Student: The target is 7,8-dihydroneopterin aldolase: MSADRIRITGIEVHARHGVLEREKSRDQPFLIDLELGLDLSTAGNSDDLSDTVDYGALAMRAAEFASSRTFDLIERLAEGLAELVLENPSVETVSVTVHKPEAPIDLPFSDVAVTIERSR

The starting minibinder is: SQAARNLELSWRIKKVSMRISDQLYDAGRSEAAKRLFRLSWGARQMLMNNAPRGERQAVAAGLREVLGEEAEHIPPEDIAELSRLLDQLAA

Tutor: All structures and binding changes here are computed predictions, not measurements.

Student: The binder's M18, in helix 1, rests against the target's E102. Does M18→A make the binder less effective?

Tutor: No, it is predicted to be about equally effective, so the starting design remains our template, the best design so far. Alanine still touches E102. Elsewhere, binder Y25 gains contact with target D27, while binder D22 loses its salt bridge to target R26. Methionine's long side chain appears dispensable here.

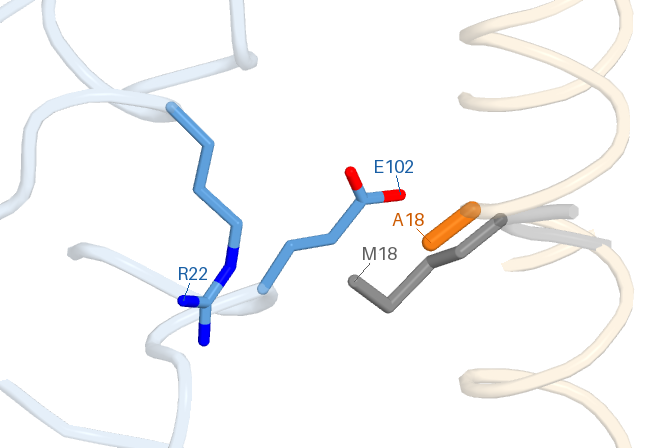
M18→A beside target R22 and E102, with the old side chain gray, the new one orange and target residues blue. In every panel, a dashed line is a polar contact in that particular model; only those that persist from model to model count as bonds in the text.

Student: The binder's S40, in helix 2, has no steady contact with the target. Does S40→R make the binder stick better?

Tutor: Yes, predicted binding improves, and this variant becomes the template. R40 forms a salt bridge with target E102, probably because arginine brings a positive charge to a carboxylate beyond serine's reach. Binder F37 also meets E102, and binder R44 trades a hydrogen bond to the backbone of target P101 for one to target S110, though binder K14 stops packing against target F109.

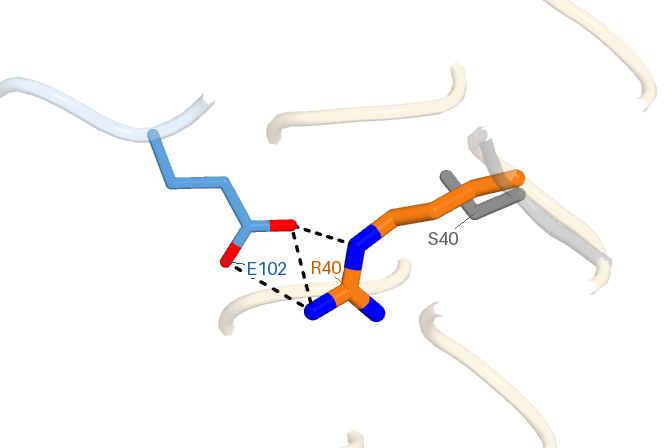
S40→R with target E102.

Student: Does R40→Y, replacing that new salt bridge partner of target E102, push affinity up or down?

Tutor: Down, in the prediction, so R40 stays. Tyrosine makes a hydrogen bond to E102, but the charge pairing is gone, as is binder F37's contact with that glutamate. With serine and tyrosine both behind arginine, this position seems to benefit from reach and positive charge together.

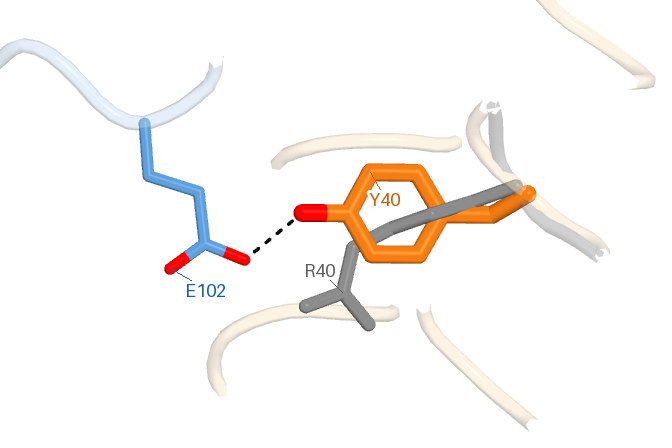
R40→Y with target E102.

Student: The binder's K34, in helix 2, lies against target H14. True or false: K34→W would outperform the template.

Tutor: False, it is expected to underperform. Tryptophan still lies against H14, but contacts change farther away. Binder W11 loses a hydrogen bond to the backbone of target L107 while gaining contact with target F109, and target S110 loses its packing with binder L7 and a hydrogen bond with binder R44. The bulky double ring may nudge the helices out of their preferred seating.

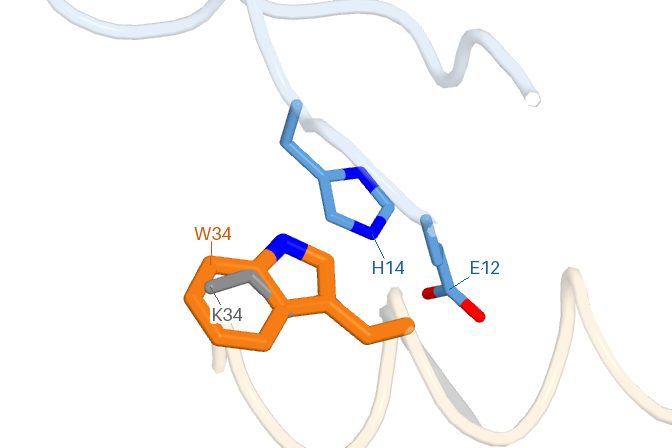
K34→W near target E12 and H14.

Student: The binder's K15, in helix 1, only grazes target D106. Should K15→Q be avoided?

Tutor: Not necessarily; it is neutral for predicted binding, and the template keeps K15. Glutamine makes no lasting contact with the target. A lysine near an aspartate can look useful, but such a marginal encounter probably contributes little.

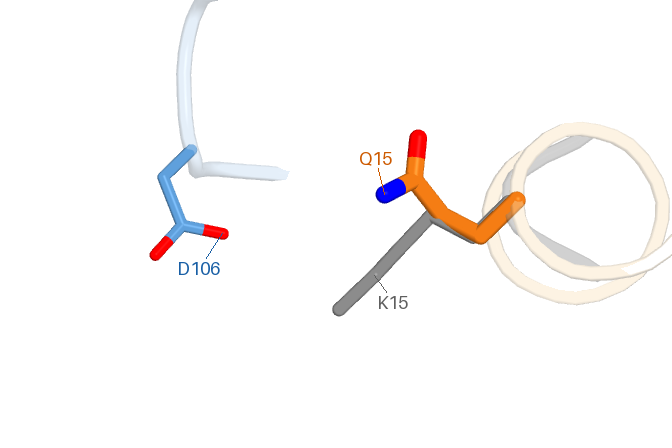
K15→Q near target D106.

Student: The binder's F37, in helix 2, nestles among target E12, P29, L31, P101 and E102. Does F37→L render the binder less effective?

Tutor: Yes, it is predicted to be far less effective. Leucine only brushes target D27, and the binder shifts its pose, with binder W11 losing its hydrogen bond to the target backbone. Leucine is hydrophobic too, so that property alone seems insufficient. Phenylalanine's broad, flat ring likely fits against the target's prolines and leucine in a way that a smaller, branched side chain cannot.

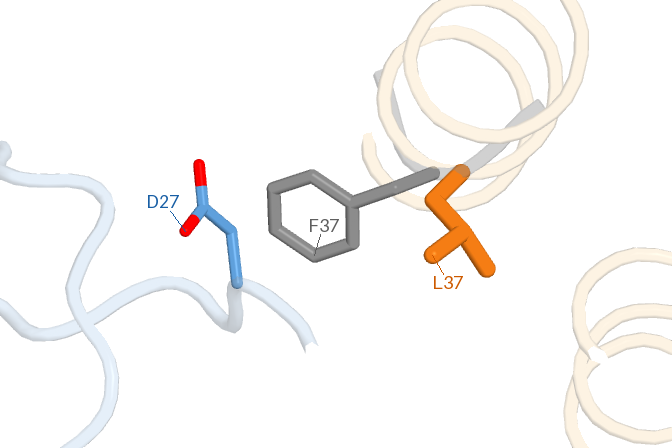
F37→L near target D27, with the old binder laid onto the new pose.

Student: The binder's W11, in helix 1, sits against target L107 and P108 and hydrogen-bonds to the L107 backbone. Does W11→R improve binding?

Tutor: No, computed binding gets much worse. Arginine makes only a glancing contact with target S110, and nearby binder L7 loses hold of target F109 and S110. Tryptophan can cover a nonpolar surface while donating a hydrogen bond from its ring nitrogen. Arginine is also a donor, but its flexible, charged side chain is probably a poor match for this loop.

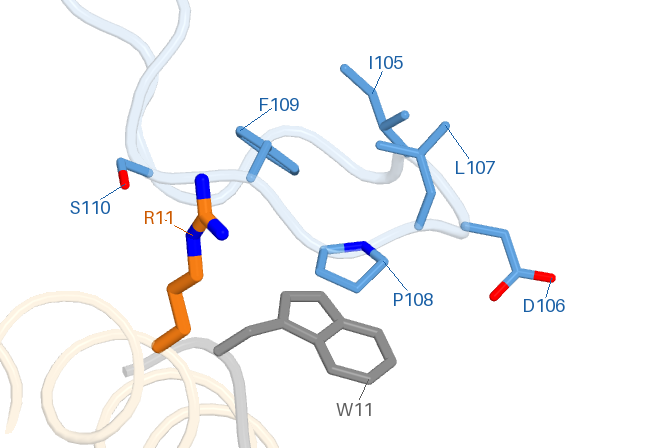
W11→R beside the target loop from I105 to S110.

Student: The binder's W41, in helix 2, contacts target L31, P101 and D111. Which way does W41→F move affinity?

Tutor: Down, according to the prediction. Phenylalanine keeps L31 and P101 but no longer reaches D111, and binder L7 loses contact with target S110. The larger ring system seems necessary to span this whole patch, so even an aromatic replacement has a cost.

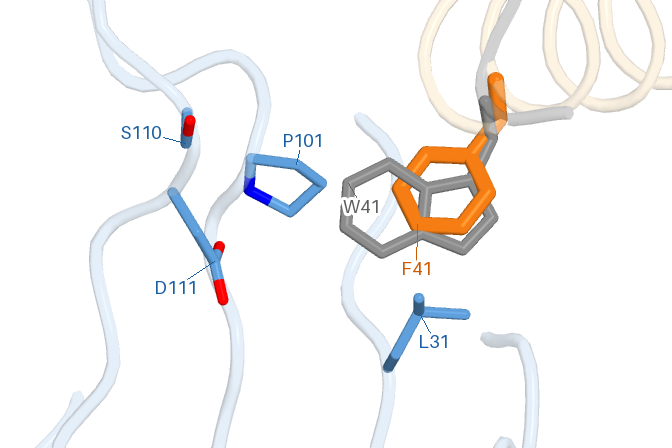
W41→F with target L31, P101, S110 and D111.

Student: This step returns to binder F37, set among target E12, P29, L31, P101 and E102. True or false: F37→R would outperform the template.

Tutor: False, it is predicted to underperform by a wide margin. The variant cannot be placed on the target with confidence, so there are no reliable new contacts to describe. A plausible explanation is that it removes the fitted ring and brings a charge to a partly nonpolar patch, a cost the nearby glutamates apparently cannot offset.

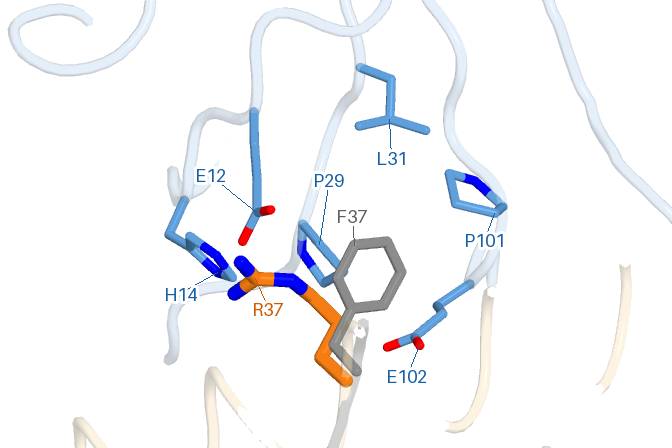
F37→R laid onto the earlier design's pose, with target E12, H14, P29, L31, P101 and E102.

Student: Binder M18 still rests against target E102 in the template. Should M18→I be avoided?

Tutor: Not necessarily; modelled binding is about the same, and M18 stays. Isoleucine touches E102, as methionine and alanine do. Since small, branched and long side chains all serve, this contact probably depends little on shape.

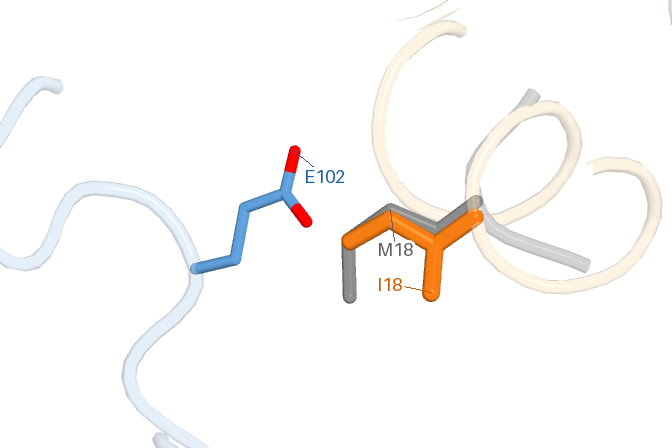
M18→I with target E102.

Student: The binder's L89, in helix 4, makes no consistent contact with the target. Does L89→F make the binder less effective?

Tutor: No, it comes out about equally effective in the prediction, and the template is unchanged. Phenylalanine finds no target partner either, presumably because the position is too far from the interface for extra bulk to matter.

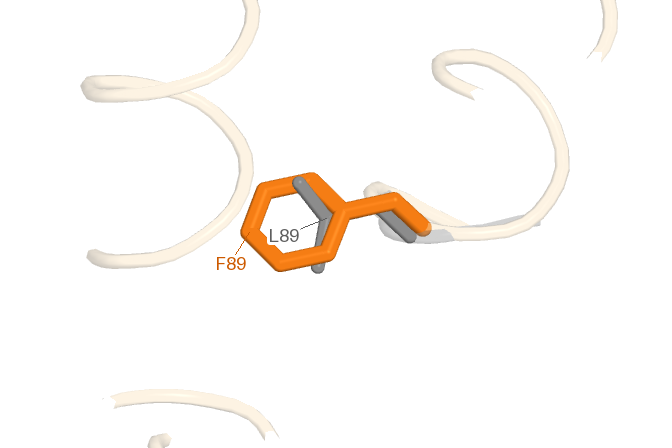
L89→F, with no target residue close enough to be drawn.

Student: Take binder F37 again, with its contacts to target E12, P29, L31, P101 and E102. Does F37→T make the binder stick better?

Tutor: No, predicted binding is far worse. Threonine only skims target H14, D27 and P29, and binder R44 loses a hydrogen bond to target S110. Nonpolar leucine, charged arginine and small, polar threonine all fall well short, which points to the missing aromatic ring as the shared cause.

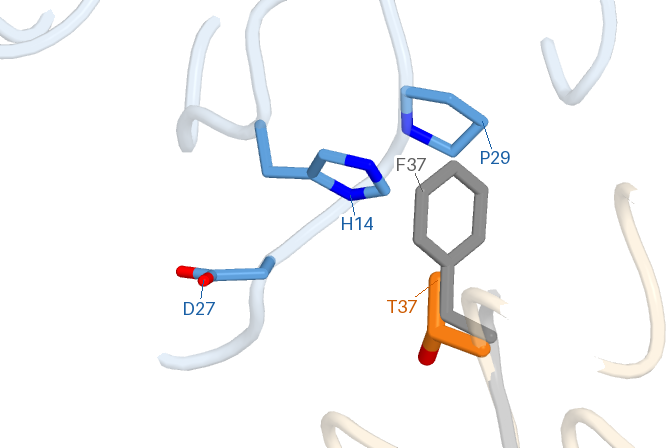
F37→T near target H14, D27 and P29, with the old binder laid onto the new pose.

Student: The binder's R38, in helix 2, both packs against target E12 and forms a salt bridge with it. Does R38→K push affinity up or down?

Tutor: Down, as modelled. Lysine preserves the salt bridge but loses the packing. Arginine's flat guanidinium group likely offers the glutamate a broader surface than lysine's compact amino group does, so keeping the charge preserves only part of the interaction.

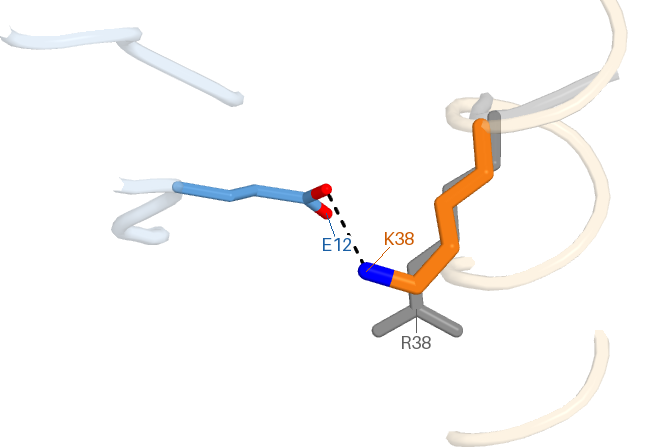
R38→K with target E12.

Student: Back to binder K34, lying against target H14. True or false: K34→H would outperform the template.

Tutor: False, the two are predicted to roughly tie, so K34 remains. Histidine keeps the H14 contact. Target R26 gains a backbone hydrogen bond from binder D22 and packing from binder Y25, without evident benefit. The position seems to tolerate a flexible chain or a small ring more readily than tryptophan's bulk.

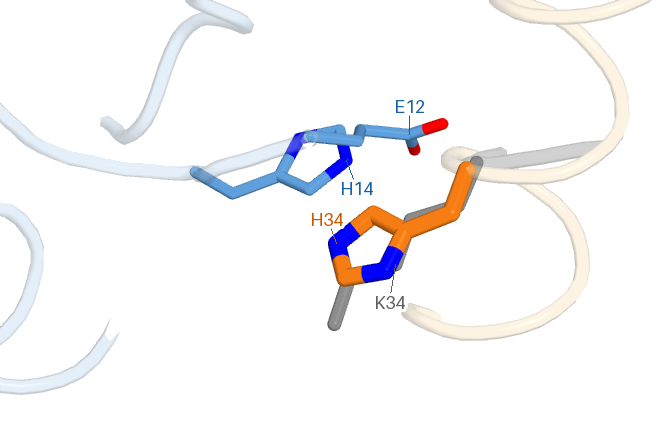
K34→H near target E12 and H14.

Student: The binder's R44, in helix 2, leans on target S110 and hydrogen-bonds to both its backbone and its side chain. Should R44→N be avoided?

Tutor: No, it boosts predicted binding, and N44 joins R40 in the template. Asparagine keeps just a hydrogen bond to S110. Binder D22 and Y25 gain contacts with target R26, while binder F37 loses touch with target E102. A shorter polar side chain may let the helix settle more comfortably, but the contacts do not really explain the gain: the same R26 contacts appear with K34→H, which only ties.

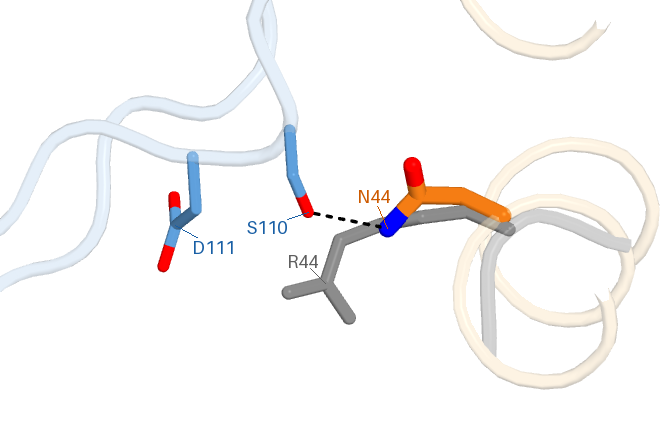
R44→N with target S110 and D111.

Student: In this new template, binder W11 still covers target L107 and P108 and hydrogen-bonds to the L107 backbone. Does W11→R render this version less effective?

Tutor: Yes, it is predicted to be far less effective. Arginine scarcely reaches P108, and binder L7 loses its contacts with target P108, F109 and S110. A large drop on both templates suggests that W11 anchors this end of helix 1 and helps hold L7 against the loop.

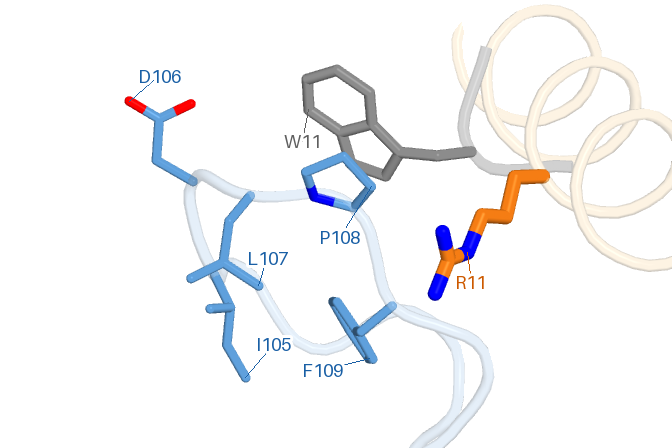
W11→R beside the target loop from I105 to F109.

Student: Which design comes out best overall?

Tutor: The one carrying the substitutions S40→R and R44→N. Its predicted binding is far better than the starting design's, and its interface is modelled with confidence. Its sequence is: SQAARNLELSWRIKKVSMRISDQLYDAGRSEAAKRLFRLRWGANQMLMNNAPRGERQAVAAGLREVLGEEAEHIPPEDIAELSRLLDQLAA

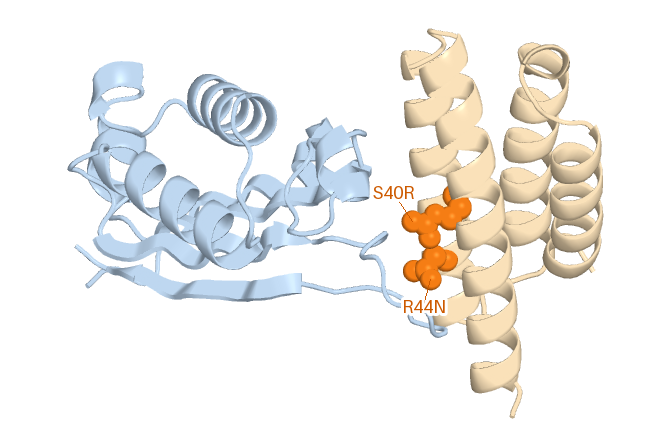
The whole final complex, with the target pale blue, the binder pale orange and the side chains from S40→R and R44→N as orange spheres.

Student: What does this target want from a binder?

Tutor: The predictions favor an aromatic core on binder helices 1 and 2: tryptophan at 11 against target L107 and P108, phenylalanine at 37 against target E12, P29 and P101, and tryptophan at 41 spanning target L31, P101 and D111. Around that core, they favor arginines at binder positions 38 and 40, paired with target E12 and E102 respectively, and a short, polar asparagine at 44 for target S110.

Binder positions 15, 18 and 89 tolerate the substitutions tried, and 34 accepts lysine or histidine. The predictions disfavor tryptophan at 34, lysine at 38, tyrosine at 40 and a smaller ring at 41, and above all they argue against giving up the aromatic side chains at 11 and 37.